Tuning an antibody against Endonuclease III

Our target is Endonuclease III from Xanthobacteraceae, possibly just one domain of it: MVTKRAQEICAVLVRLAAPDLSPKQLFDAVRQEFPDATRKEIVRAAFLAVITTADADCNKARKLQSFALAERPVAGTEI

We start from this antibody Fv, with its heavy chain (HC) and light chain (LC) each numbered sequentially: VH: EVQLVQSGAEVKKPGSSVKVSCKASGYTFNSYSINWVRQAPGQGLEWMGEIYLGVDEEFYAQKFQGRVTITADKSTSTAYMELSSLRSEDTAVYYCARSEVISLENRGLDYWGQGTTVTVSS VL: DIQMTQSPSSLSASVGDRVTITCRISENIDKYLAWYQQKPGKAPKLLIYAADKLEDGVPSRFSGSGSGTDFTLTISSLQPEDFATYYCQHSYGDSATFGQGTKLEIK

Every structure and outcome we discuss is a model's prediction, and none is an experimental measurement.

We begin with HC Phe59Gln, for which the model expects binding to fall. In the parent, our best design so far, this CDR-H2 ring rests against the target's Lys40 and Arg44. Glutamine probably covers their long side chains less well, though the variant's pose is too uncertain to tell. We keep the parent.

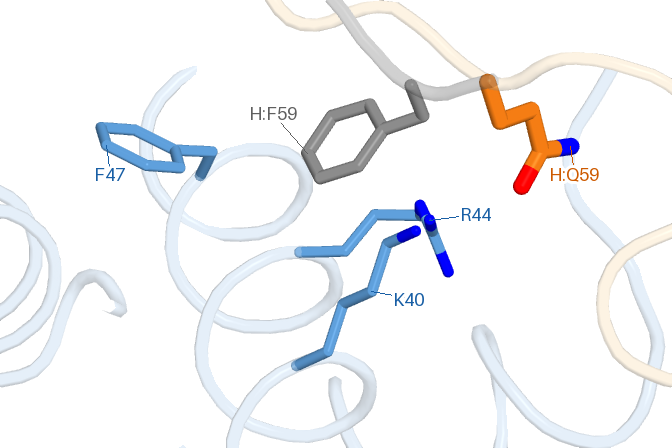
HC Phe59Gln with the target's Lys40, Arg44 and Phe47, showing the old side chain in gray, the new in orange and target residues in blue. Here and below, any dashes link polar atoms that lie close in one sampled model; the text counts only contacts that most of the models share.

Round two combines LC Asp30Phe, Tyr32Trp and Asp94Glu, and compared with the parent, predicted affinity drops. LC Asp30 and Tyr32 normally lie against the target's Lys4, the tyrosine also covering Val2 and Thr3, while the LC Asp94 backbone hydrogen-bonds to the target's Arg44. Larger side chains may crowd this area, but without a reliable pose or separate swaps we cannot assign blame.

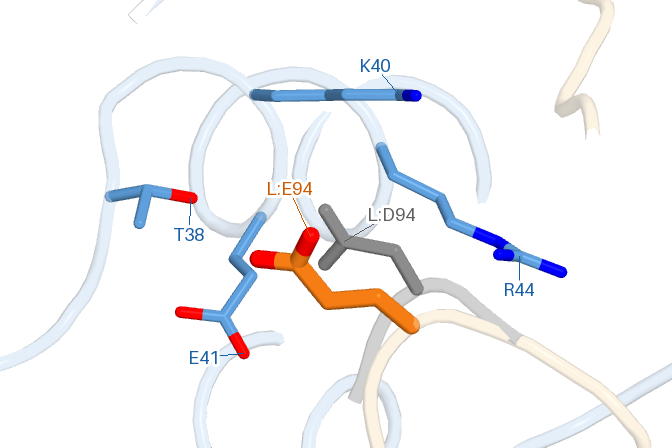
LC Asp94Glu, overlaid on the parent's pose, with the target's Thr38, Lys40, Glu41 and Arg44.

Bearing HC Ser33Trp, the next variant is predicted to bind less strongly. The small CDR-H1 serine hydrogen-bonds to the backbone of the target's Met1. Tryptophan removes that hydroxyl and likely needs more room than there is, and the model cannot place the variant with confidence.

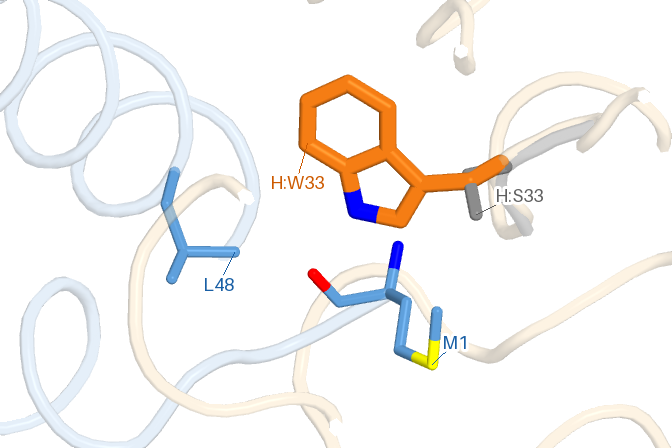
HC Ser33Trp, overlaid on the parent's pose, with the target's Met1 and Leu48.

As for HC Glu58Arg, predicted binding suffers. The glutamate forms a salt bridge with the target's Arg72, so reversing its charge plausibly turns attraction into repulsion. No dependable pose emerges to check that.

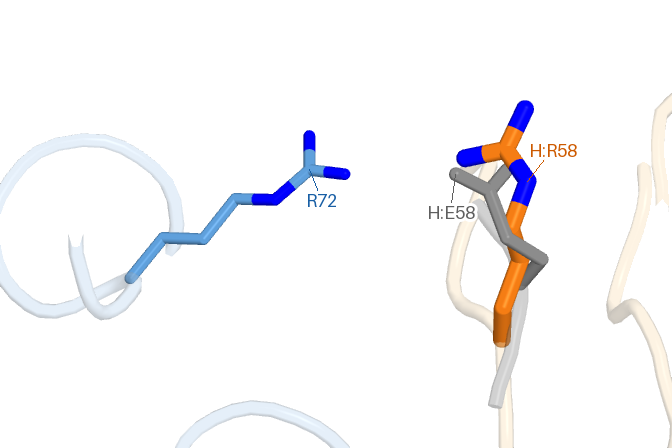
HC Glu58Arg, overlaid on the parent's pose, with the target's Arg72.

Round five, HC Leu104Val, gives a worse binder in the prediction. From CDR-H3, leucine reaches the target's helical residues Cys10, Leu48 and Thr52. Valine is also hydrophobic but shorter, so reach may matter here, although its placement is unresolved.

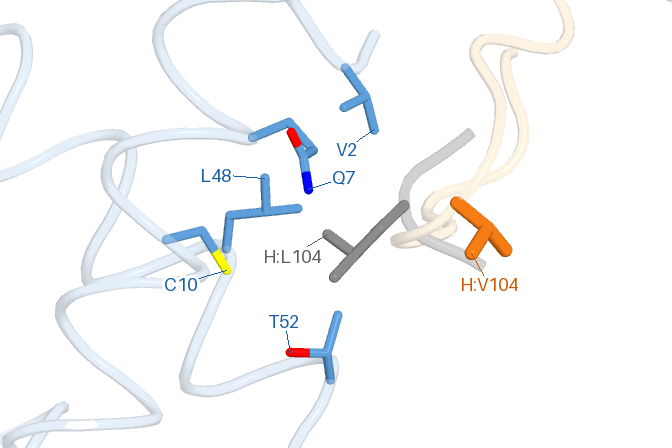
HC Leu104Val, overlaid on the parent's pose, with the target's Val2, Gln7, Cys10, Leu48 and Thr52.

For HC Val101Tyr, the model expects weaker binding. This CDR-H3 valine nestles among the target's Met1, Val2 and Ile51. A large ring with a polar tip may fit poorly among those nonpolar groups, and again we get no trustworthy pose. Our parent is still the starting design.

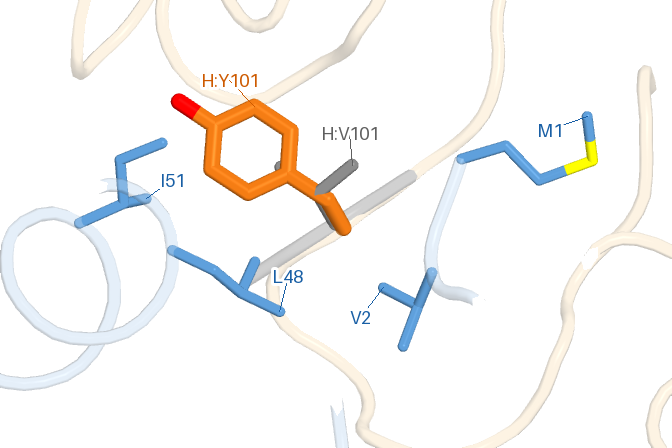
HC Val101Tyr, overlaid on the parent's pose, with the target's Met1, Val2, Leu48 and Ile51.

Round seven is LC Gly93Asn, and against the parent it shows a large gain in predicted affinity. The CDR-L3 glycine made a backbone hydrogen bond to the target's Thr3, whereas asparagine only grazes Thr3, Arg5 and Glu41, which hardly explains the gain.

Around it, LC Tyr92 gains a backbone hydrogen bond with the target's Lys4, and HC Glu57 settles against the target's Arg72. Meanwhile LC Ser91 loses its contact with the target's Thr3, LC Asp94 loses its backbone bond to the target's Arg44, and LC Asp30 comes near the target's like-charged Glu8. Perhaps replacing a flexible glycine favors a better loop shape. This becomes the parent.

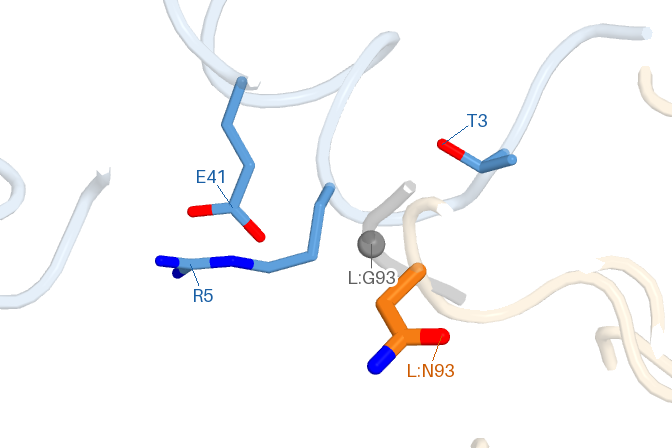
LC Gly93Asn with the target's Thr3, Arg5 and Glu41.

Carrying LC Tyr92Glu, the binder is predicted to hold the target far less strongly. The tyrosine lies along the target's Lys4 and Arg5 and hydrogen-bonds to both, backbone to backbone. You might expect an acid to suit those basic neighbors, yet the pose becomes uncertain. Possibly an added negative charge unsettles this loop, with LC Asp30 and Asp94 nearby. We discard the swap.

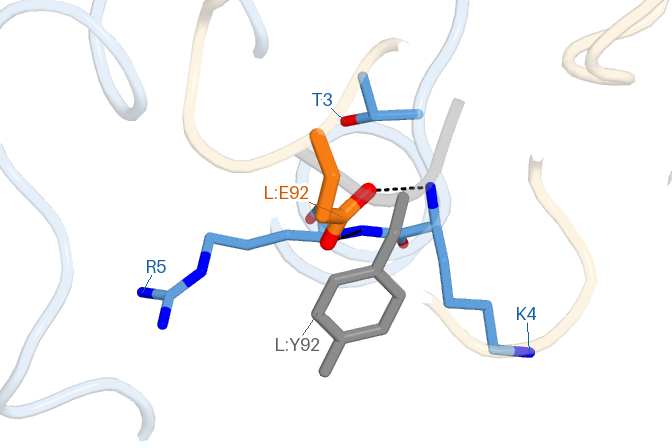
LC Tyr92Glu with the target's Thr3, Lys4 and Arg5.

When round nine joins HC Val101Ile, HC Leu104Ser and LC Tyr92Glu, predicted binding suffers badly. Isoleucine adds bulk where valine met the target's Met1, Val2 and Ile51, and serine gives up the leucine that spans Gln7, Cys10, Leu48 and Thr52. No clear pose results. Since the LC swap was very damaging alone, we learn little about the other two.

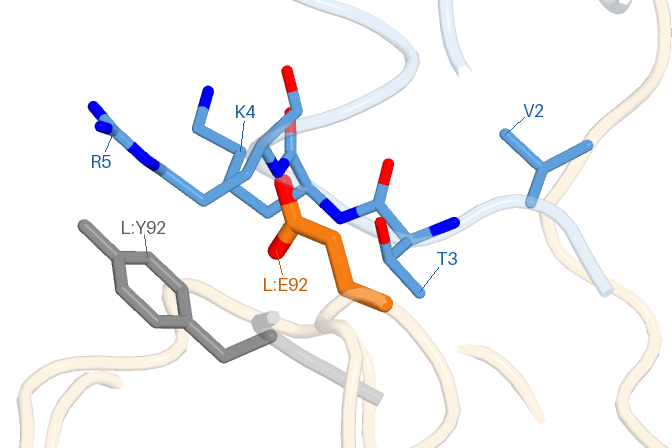
LC Tyr92Glu, overlaid on the parent's pose, with the target's Val2, Thr3, Lys4 and Arg5.

Next come HC Glu57Met, Val101Gly and Ile102Gly together: a much worse predicted binder. Methionine cannot keep the glutamate's salt bridge to the target's Arg72. The glycines remove the valine's hydrophobic contacts and the isoleucine's light touch on the target's Ile51 and Thr52, and may loosen CDR-H3. With no settled pose, these causes stay entangled, and the parent stands.

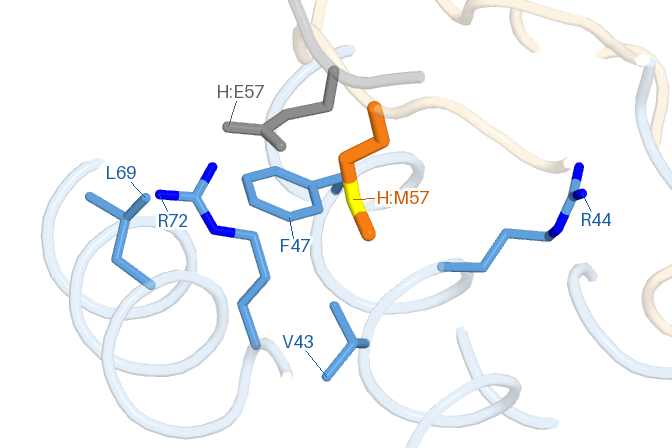
HC Glu57Met, overlaid on the parent's pose, with the target's Val43, Arg44, Phe47, Leu69 and Arg72.

For HC Gly54Arg, the model expects binding to rise. The CDR-H2 glycine scarcely reached the target's Ile51. Arginine lies against that residue and forms a salt bridge with the target's Asp55, so its long stem and charged tip both appear useful. We carry it forward.

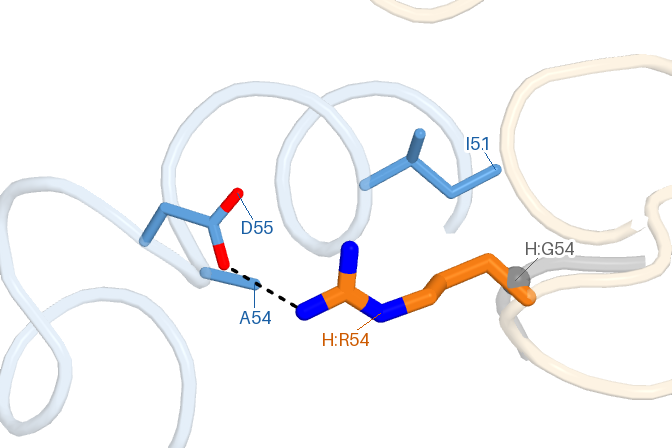
HC Gly54Arg with the target's Ile51, Ala54 and Asp55.

Compared with this new parent, HC Ile102Leu shows about the same predicted affinity. Isoleucine brushed the target's Ile51, Thr52 and Asp55, while leucine sits more firmly on Ile51. Elsewhere, LC Ser91 gains contact with the target's Met1, and LC Asn28 loses a backbone hydrogen bond to the target's Lys4. Exchanging similar hydrophobic side chains seems to matter little here, so isoleucine stays.

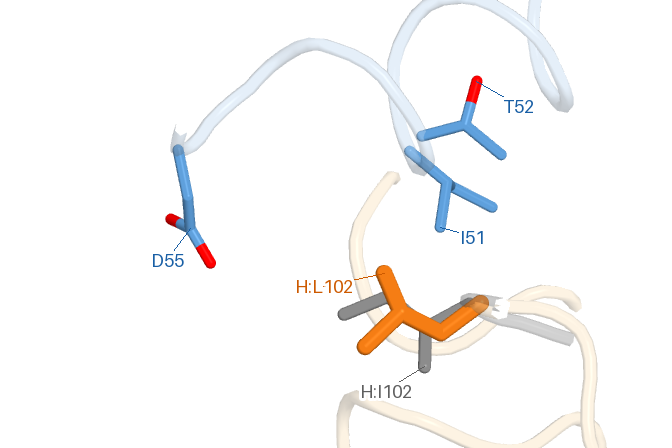
HC Ile102Leu with the target's Ile51, Thr52 and Asp55.

With HC Glu57Met on its own, the binder is predicted to bind less strongly. Like glutamate, methionine leans on the target's Phe47 and Arg72, but the salt bridge to Arg72 is gone. HC Val101 also loses contact with the target's Met1. Because the local packing survives, the missing charge is the likely cause, and we keep the glutamate.

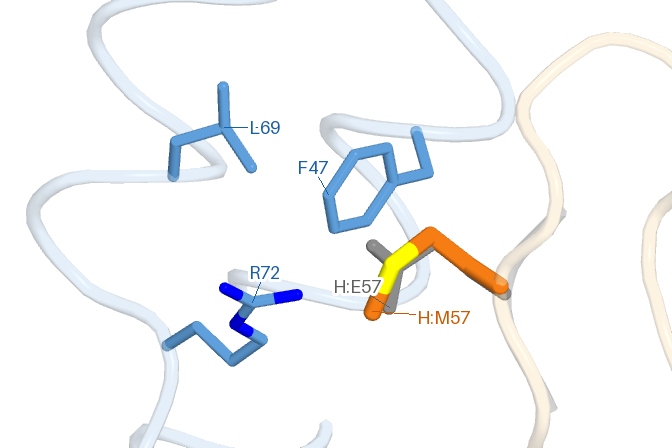
HC Glu57Met with the target's Phe47, Leu69 and Arg72.

Turning to HC Ile102Lys, predicted binding improves. Where isoleucine only skimmed the surface, lysine makes a salt bridge with the target's Asp55. HC Leu104 also picks up the target's Gln7 and LC Tyr92 the target's Arg5, while LC Asn28 loses its backbone bond to the target's Lys4. Recall that leucine made little difference here, which suggests the charge is what helps. This is our new parent.

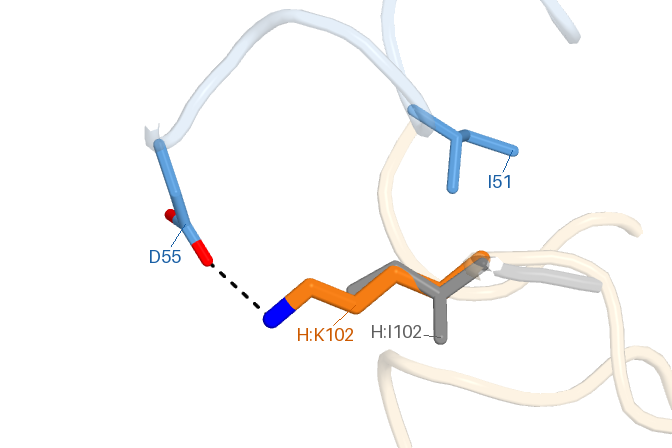
HC Ile102Lys with the target's Ile51 and Asp55.

Round fifteen brings HC Tyr52Phe, HC Val101Leu and LC Tyr92Gly: a better binder, by prediction. Phenylalanine gives up the tyrosine's hydrogen bond to the target's Arg44 but still packs against Arg44, Phe47, Leu48 and Ile51. Leucine keeps the target's Met1 and Ile51 and trades Val2 for Leu48. Glycine sheds the ring's packing and the backbone bond with the target's Lys4, retaining the one with Arg5.

Nearby, LC Asn28 regains its bond to the target's Lys4, and LC Ser91 and Asp94 engage the target's Thr3, though LC Asp94 loses a salt bridge with the target's Arg44. No single swap can take the credit, but the LC Tyr92 ring appears dispensable in this setting. We keep all three.

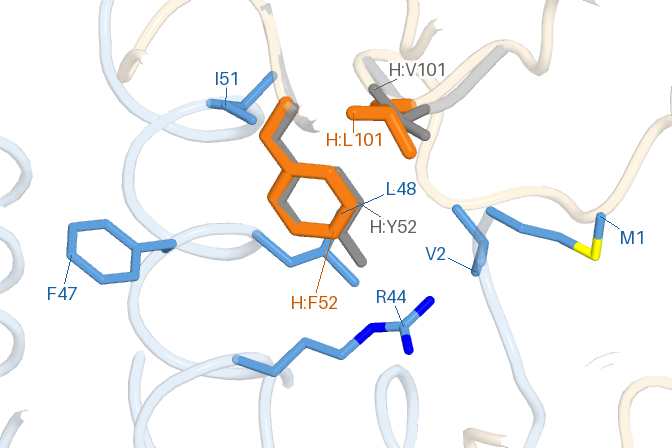
HC Tyr52Phe and Val101Leu with the target's Met1, Val2, Arg44, Phe47, Leu48 and Ile51.

That gives our best design, with a confidently modelled interface and far better predicted binding than the start. It carries HC Tyr52Phe, Gly54Arg, Val101Leu and Ile102Lys, plus LC Tyr92Gly and Gly93Asn.

Here is its sequence: VH: EVQLVQSGAEVKKPGSSVKVSCKASGYTFNSYSINWVRQAPGQGLEWMGEIFLRVDEEFYAQKFQGRVTITADKSTSTAYMELSSLRSEDTAVYYCARSELKSLENRGLDYWGQGTTVTVSS VL: DIQMTQSPSSLSASVGDRVTITCRISENIDKYLAWYQQKPGKAPKLLIYAADKLEDGVPSRFSGSGSGTDFTLTISSLQPEDFATYYCQHSGNDSATFGQGTKLEIK

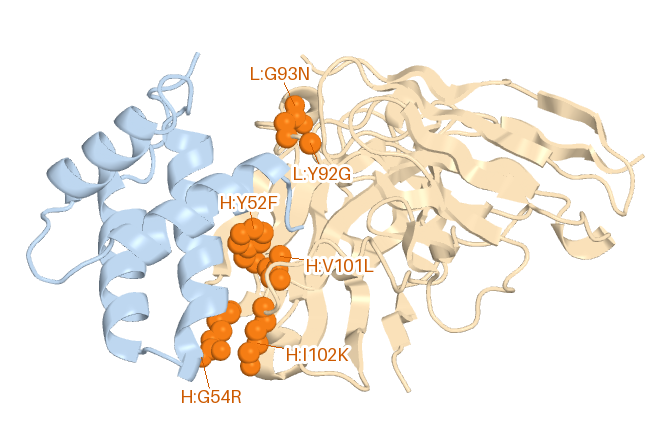
The whole final complex, with the target in pale blue, the binder in pale orange and side chains that differ from the start as orange spheres.

So what does this target want? At its N-terminus, Met1 through Arg5, the predictions favor a close fit with backbone hydrogen bonds. That means a small HC Ser33 alongside HC Glu50 and Asn106, and a CDR-L3 with asparagine at LC 93, where LC 92 can be glycine. Over the target's Phe47, Leu48, Ile51 and neighbors, they favor hydrophobic side chains: HC Phe52, Val55, Leu101 and a full-length Leu104, with the HC Phe59 ring on the target's Arg44.

Around that patch, they favor complementary charges: HC Arg54 and Lys102 toward the target's Asp55, and HC Glu57 toward its Arg72. They argue against removing or reversing the acids at HC 57 and 58, placing large rings at HC 33 or 101, shortening HC Leu104, or putting glutamate at LC 92.